The target is 5-hydroxyisourate hydrolase from Bdellovibrionota. Its binding site combines strands, which carry both nonpolar and polar side chains, with neighbouring loops.

Target sequence: MISTHILDTSCGQPAANVSVHLEKRVDGDWKTLAKELTNTDGRIAFDCPYEAGAYRLLFAVEDYFKTKKVESFFLITPVVFNITDTKRKYHVPLLVNPYGYSTYRGS

The starting design is a helical minibinder of 86 residues: SREEIRNFYEAQQDFINDARERAKEDTDLDESDERIGRKLRRRARRHYRRYKRRYPGDEVDFDETWEKSEPFFVEFFRDMRRLAHQ

Predicted structure:
Amino acid sequence: MISTHILDTSCGQPAANVSVHLEKRVDGDWKTLAKELTNTDGRIAFDCPYEAGAYRLLFAVEDYFKTKKVESFFLITPVVFNITDTKRKYHVPLLVNPYGYSTYRGS
Amino acid sequence: SREEIRNFYEAQQDFINDARERAKEDTDLDESDERIGRKLRRRARRHYRRYKRRYPGDEVDFDETWEKSEPFFVEFFRDMRRLAHQ
Repeated sequence: MISTHILDTSCGQPAANVSVHLEKRVDGDWKTLAKELTNTDGRIAFDCPYEAGAYRLLFAVEDYFKTKKVESFFLITPVVFNITDTKRKYHVPLLVNPYGYSTYRGS
Repeated sequence: SREEIRNFYEAQQDFINDARERAKEDTDLDESDERIGRKLRRRARRHYRRYKRRYPGDEVDFDETWEKSEPFFVEFFRDMRRLAHQ
């Protein structure tokens, strides 16, 4: 299972209703596997089977900050990662503010 | 307001950096989520008090903010600790 958890560090709240696309690289192109909105806790768990390969999460942060009427810099923040062990979970949290973001591999 | 958002973001970043550094030094691997949450809450409150002293007019409710963000920060702390000890 691939999952994410988003915290808006400009207000210290989970970022709800953020659109996130999960994609897998197939033959040089990106194939959409899922599109979801974060819940009120700022979470998504993508319930789809996965195999080894390159994946990315695309976080629609501009739209999120626009609904809060907050000026922001990034349009979409991509996070590209590799899956080699298909028997484990992959958690990719996002810390985001209007002018920066960070991520890491969680557990 | 834009200024209030920036003021709070800076304080939140200070707490995040503090929590990351504490996780690197933490050796209590059997610690419960509840204990981690209480430790992080105390540290976050210190940063919040510093922020309020600097910006007394800003209207941010620490208790409400912390309640909603605690699950994220407990996970964050565990993850930073795990990464530091790999």

Nothing here is measured: the structures and outcomes all come from computational prediction.

At the start, the binder's first helix lies against target Thr9 to Gly12, Val70, Glu71 and Asn97. Its third helix covers target His5 to Leu7, Pro93 and Leu95, and reaches the loop from Tyr104 to Ser107. Each variant is made from, and compared with, the best design so far, called the template. Replacements are always in the binder.

## Positions 5 and 9

What happens with arginine in place of Ile5 and glutamine in place of Tyr9? Predicted binding is stronger, and this variant becomes the template. Arg5 rests against target Ser10 and Val70, as isoleucine does. Gln9 keeps tyrosine's packing and hydrogen bond with target Asn97 and adds contact with Ser10. Flexible polar side chains may suit this largely polar patch, but this comparison cannot divide the credit between them.

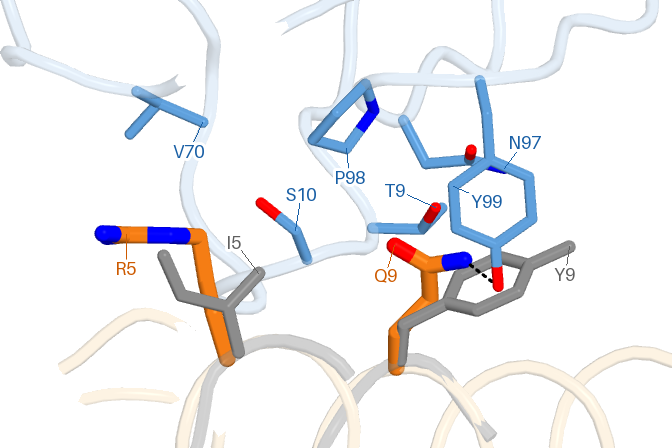
Arginine in place of Ile5 and glutamine in place of Tyr9, with old side chains gray, new ones orange, and target residues including Ser10, Val70 and Asn97 blue. Dashes in these pictures mark polar contacts in a single prediction; some don't hold up in repeat predictions, and the text doesn't count them.

## Position 5

How does leucine fare in place of Arg5? It ranks lower, so arginine stays. Leucine meets the same target residues, Ser10 and Val70. Elsewhere, binder Arg2 gains a salt bridge to target Glu71, while binder Phe8 loses contact with target Gly12. The first helix may sit less favorably, though the contacts at position 5 do not explain why.

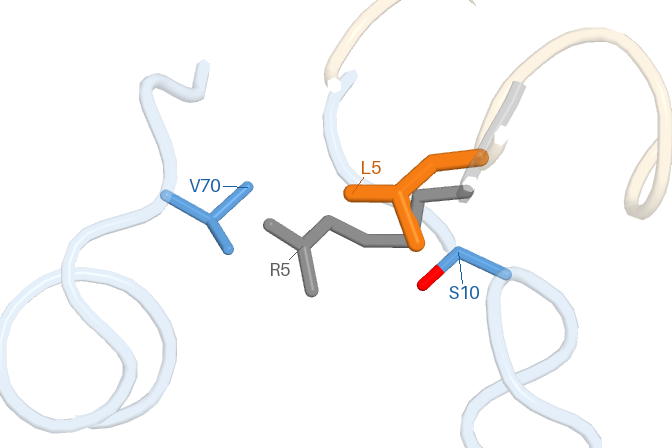
Leucine in place of Arg5, beside target Ser10 and Val70.

## Position 72

What does leucine do in place of Phe72? Predicted binding is far weaker, and the template is kept. The phenylalanine ring lies against target His5, Ile6, Leu7, Pro93 and Leu95, whereas the leucine variant cannot be placed reliably on the target. Leucine is also nonpolar, so this patch probably needs the breadth and flatness of a ring.

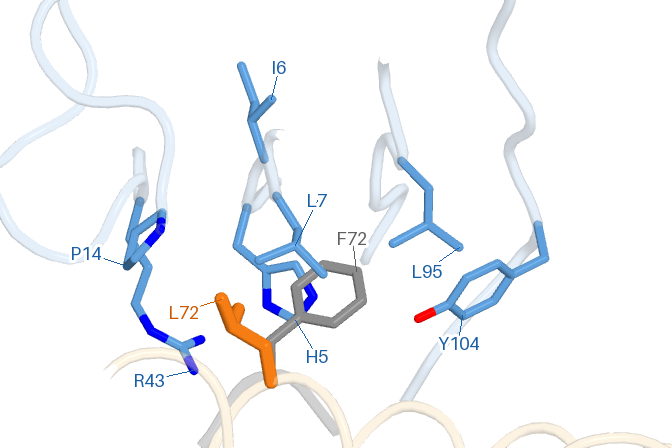
Leucine in place of Phe72, near target His5, Ile6, Leu7 and Leu95.

## Position 9

What follows from tyrosine in place of Gln9? The variant ranks far lower and is set aside. Glutamine touches target Ser10 and hydrogen-bonds to Asn97; with tyrosine restored, the prediction finds no dependable binding arrangement. Tyrosine does reach target Asn97 in the starting design, so its bulk may be harder to accommodate alongside binder Arg5.

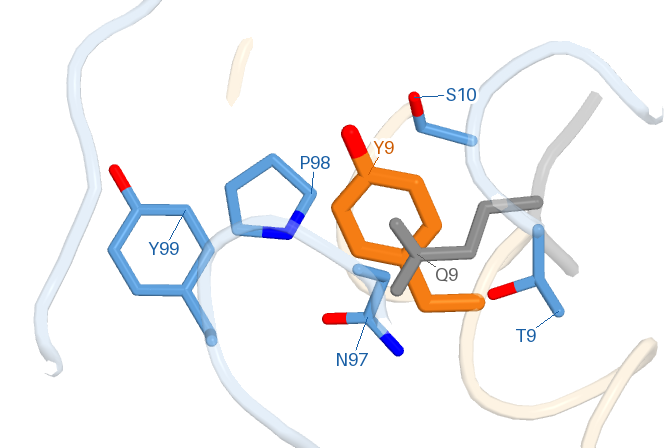
Tyrosine in place of Gln9, near target Thr9, Ser10 and Asn97.

## Position 72

How does tyrosine compare in place of Phe72? Predicted binding weakens, and phenylalanine stays. Tyrosine preserves the ring's contacts and adds a hydrogen bond to the backbone of target Leu94, while binder Ile16 gains contact with target Leu95. Taking a hydroxyl out of water may cost more than the new bond repays.

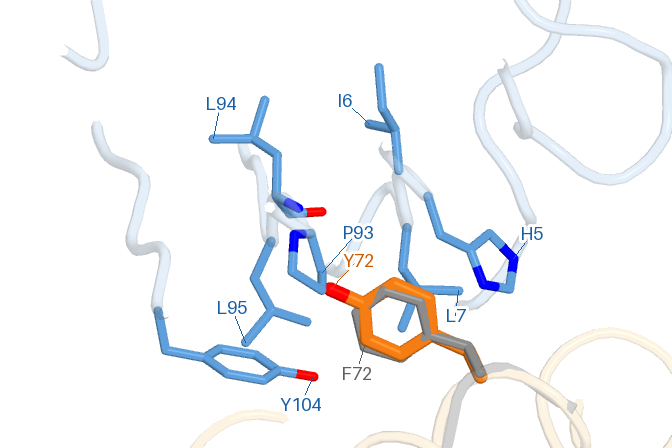
Tyrosine in place of Phe72, with target Leu7, Pro93, Leu94 and Leu95.

## Position 69

What is the effect of leucine in place of Ser69? The design ranks far lower, leaving the template unchanged. Serine only grazes target Leu7 and Gly12, and with leucine the binder's placement becomes uncertain. A likely reading is that the gap here has room only for a small side chain.

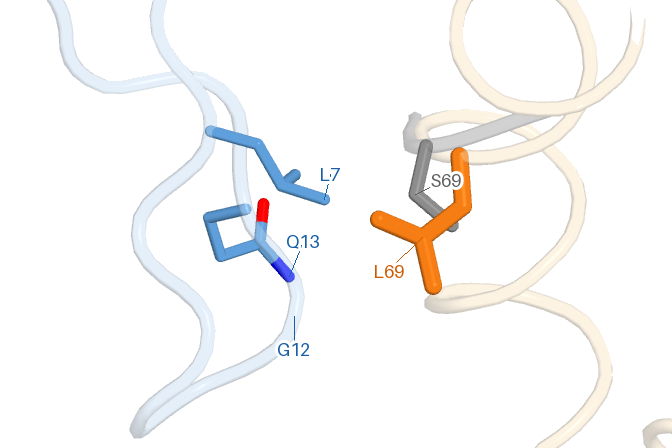
Leucine in place of Ser69, beside target Leu7, Gly12 and Gln13.

## Position 11

What comes of methionine in place of Ala11? Predicted binding is stronger, and Met11 joins the template. Neither residue makes lasting contact with the target. Binder Arg2 gains a salt bridge to target Glu71, but that bridge also appears in the lower-ranked Leu5 variant, so the contacts leave the gain unexplained.

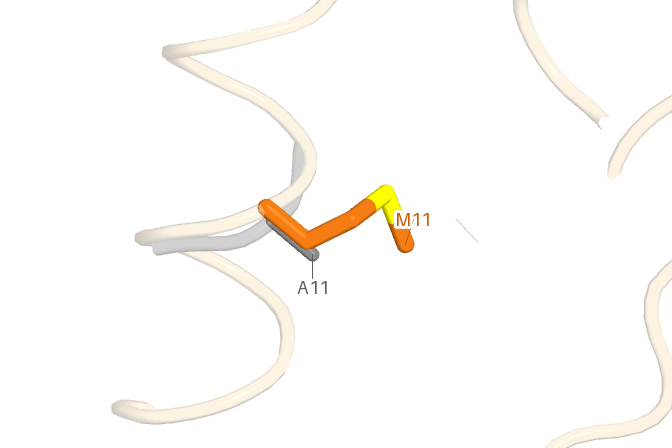
Methionine in place of Ala11, with no target residue near enough to draw.

## Position 72

With Met11 present, how does tyrosine do in place of Phe72? It again ranks lower and is not kept. The ring holds its contacts, and tyrosine now hydrogen-bonds to the backbone of target Leu94 and Leu95. Binder Ile16 gains target Leu95, and binder Gln9 trades target Ser10 for Thr9. Added hydrogen bonds seem not to compensate for a polar group in this mostly nonpolar patch.

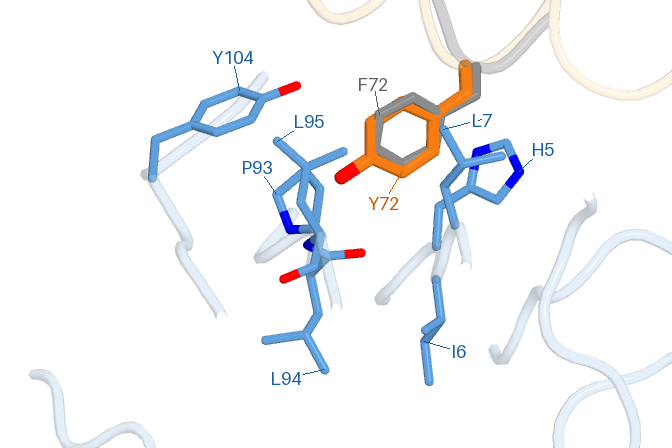
Tyrosine in place of Phe72, near target His5, Leu7, Leu94 and Leu95.

## Position 65

What happens with glutamate in place of Thr65? Predicted binding is much weaker, so threonine remains. Threonine sits against target Gly12, while glutamate merely brushes Cys11, Gly12 and Gln13. Binder Arg5 also loses contact with target Ser10. Glycine offers only backbone, which may suit a compact neighbour better than a long, charged one.

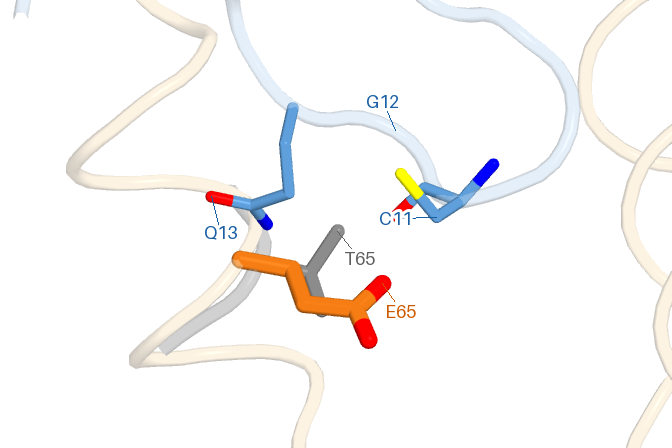
Glutamate in place of Thr65, beside target Cys11, Gly12 and Gln13.

## Position 72

How does glutamine fare in place of Phe72? This variant ranks far lower and is dropped. No reliable complex emerges to compare with the ring's packing around target Leu7 and Leu95. Glutamine is smaller and polar, and presumably covers that surface poorly.

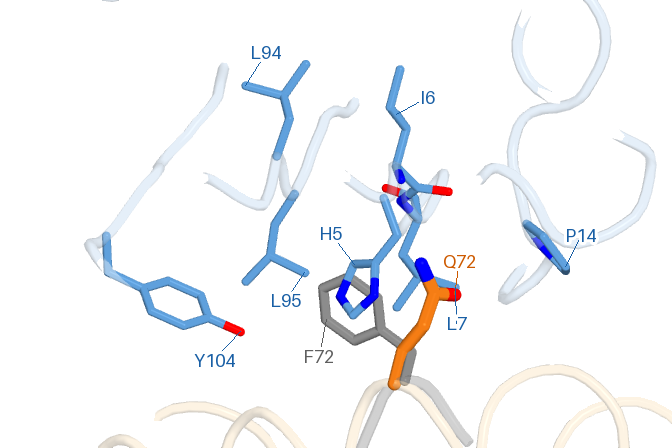
Glutamine in place of Phe72, near target His5, Ile6, Leu7 and Leu95.

## Positions 72 and 75

What about methionine in place of Phe72 together with isoleucine in place of Glu75? Predicted binding is far weaker, and neither is carried forward. The binder has no well-defined position on the target. Methionine lacks the ring, and isoleucine cannot reproduce glutamate's hydrogen bond to target His5 or its salt bridge to Arg43. Either loss, or both, could be responsible.

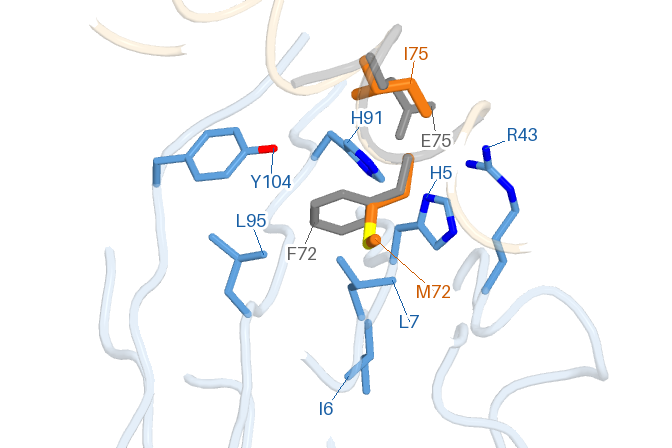
Methionine in place of Phe72 and isoleucine in place of Glu75, laid onto the template's pose near target His5, Leu7, Arg43 and Leu95.

## Position 82

What does histidine do in place of Arg82? The ranking is about the same, and the template stands. Arginine hydrogen-bonds to the backbone of target Gly106 but lies near the like charge of target Arg105. Histidine just skims target Ser107, and binder Gln9 loses its hydrogen bond to target Asn97. Relief from repulsion may offset the lost bonds.

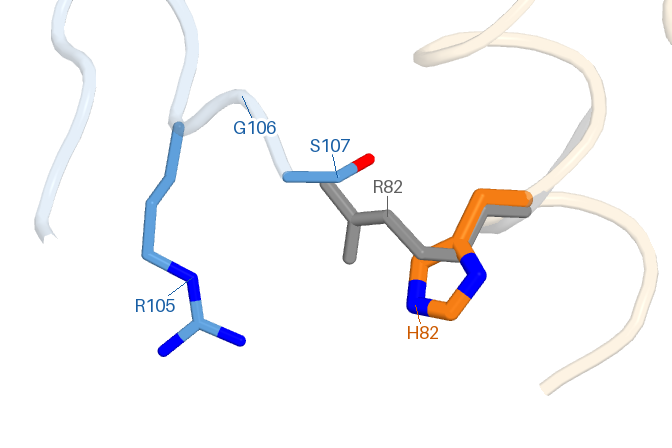
Histidine in place of Arg82, beside target Arg105, Gly106 and Ser107.

## Position 83

What results from tyrosine in place of Leu83? Predicted binding is essentially unchanged, so leucine stays. Leucine scarcely reaches target Arg105, whereas tyrosine lies against it and hydrogen-bonds to its side chain and backbone. These bonds may simply replace ones that the same groups make with water.

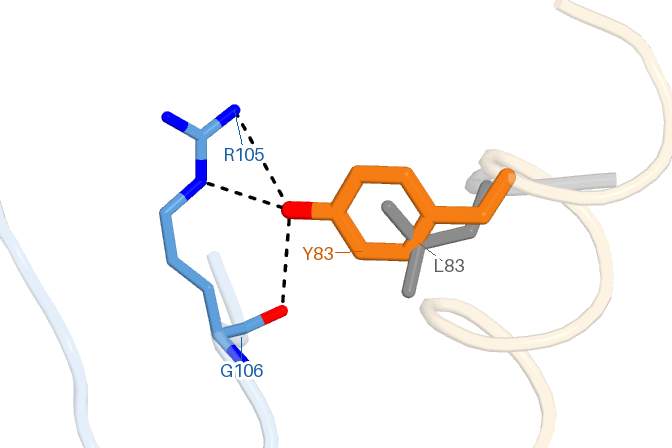
Tyrosine in place of Leu83, with target Arg105 and Gly106.

## Positions 65 and 72

What follows from serine in place of Thr65 and asparagine in place of Phe72? Predicted binding is much weaker, and both are discarded. Threonine's contact with target Gly12 and the ring's packing give way to an uncertain placement. Losing the ring is a plausible cause, though serine's share is not isolated.

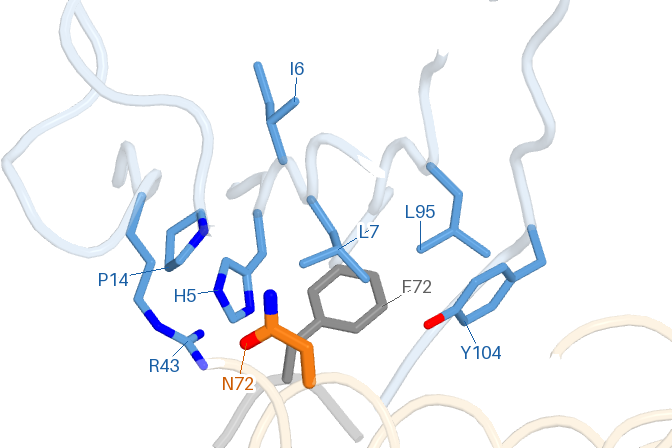
Asparagine in place of Phe72, near target His5, Ile6, Leu7 and Leu95.

## Position 80

How does glutamine compare in place of Met80? The variant ranks far higher and becomes the template. Methionine presses against target Tyr104, while glutamine makes only glancing contact. A polar side chain may be more comfortable here if the position is partly exposed, but the contacts do not account for so large a gain.

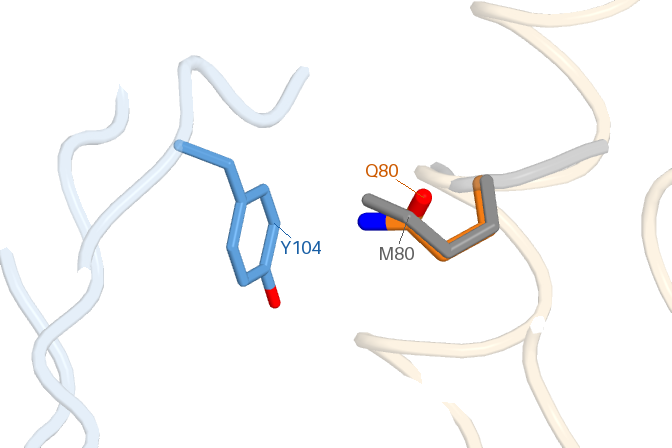
Glutamine in place of Met80, beside target Tyr104.

## Position 8

What is the effect of glutamine in place of Phe8? It ranks far lower, and phenylalanine is retained. The ring spans target Ser10, Cys11 and Gly12, of which glutamine keeps only Cys11. Binder Gln12 picks up target Gly12, but binder Arg5 loses target Ser10. A broad ring seems better at covering these small residues.

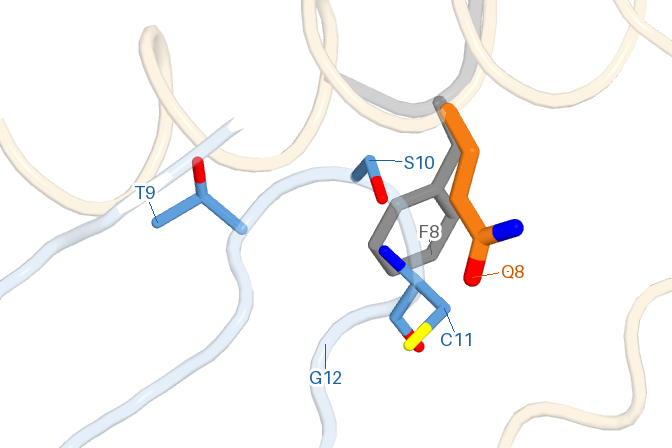
Glutamine in place of Phe8, with target Thr9, Ser10, Cys11 and Gly12.

## Positions 72 and 75

What happens with valine in place of Phe72 and tyrosine in place of Glu75? Predicted binding is far weaker, and the template holds. The variant settles into no trustworthy arrangement. Valine is much smaller than the ring, and tyrosine removes a carboxylate that hydrogen-bonds to target His5 and His91 and pairs with Arg43. Their effects cannot be separated.

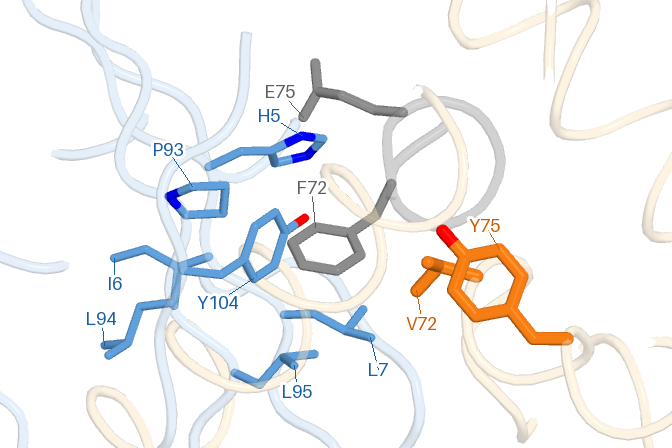
Valine in place of Phe72 and tyrosine in place of Glu75, laid onto the template's pose near target His5, Leu7, Pro93 and Leu95.

## What the target wants

The best design carries Arg5, Gln9, Met11 and Gln80. It ranks far higher than the start, and its interface is predicted with confidence.

Final sequence: SREERRNFQEMQQDFINDARERAKEDTDLDESDERIGRKLRRRARRHYRRYKRRYPGDEVDFDETWEKSEPFFVEFFRDQRRLAHQ

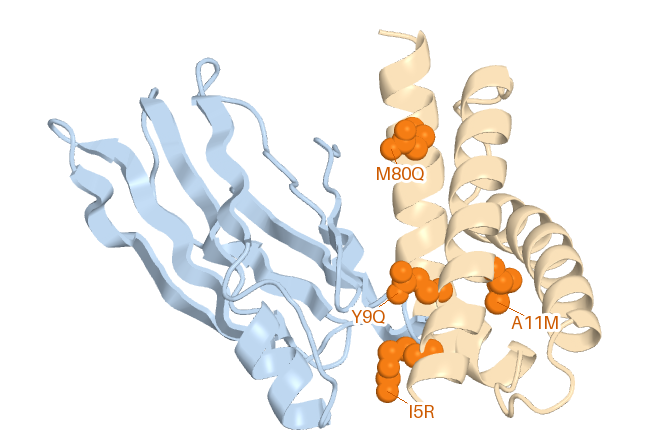
The whole final complex, with the target pale blue, the binder pale orange, and side chains that differ from the start as orange spheres.

The predictions favor phenylalanine at binder position 72, over the target strands around Leu7 and Leu95, and at position 8, across target Ser10 to Gly12. They prefer compact residues at positions 65 and 69, arginine over leucine at 5, and glutamine at 9 and 80. Methionine at 11 helps without steady target contact.

Binder Glu75 pairs with target Arg43, though it is never replaced alone. Binder Phe73 meets target Leu7, and binder Phe76 and Asp79 meet the target's Tyr104 loop, but their importance is untested.

The predictions disfavor losing either ring at 8 or 72, adding a hydroxyl at 72, and placing glutamate at 65, leucine at 69, or tyrosine at 9 alongside Arg5. Extra hydrogen bonds alone, as at positions 72 and 83, bring no stronger predicted binding.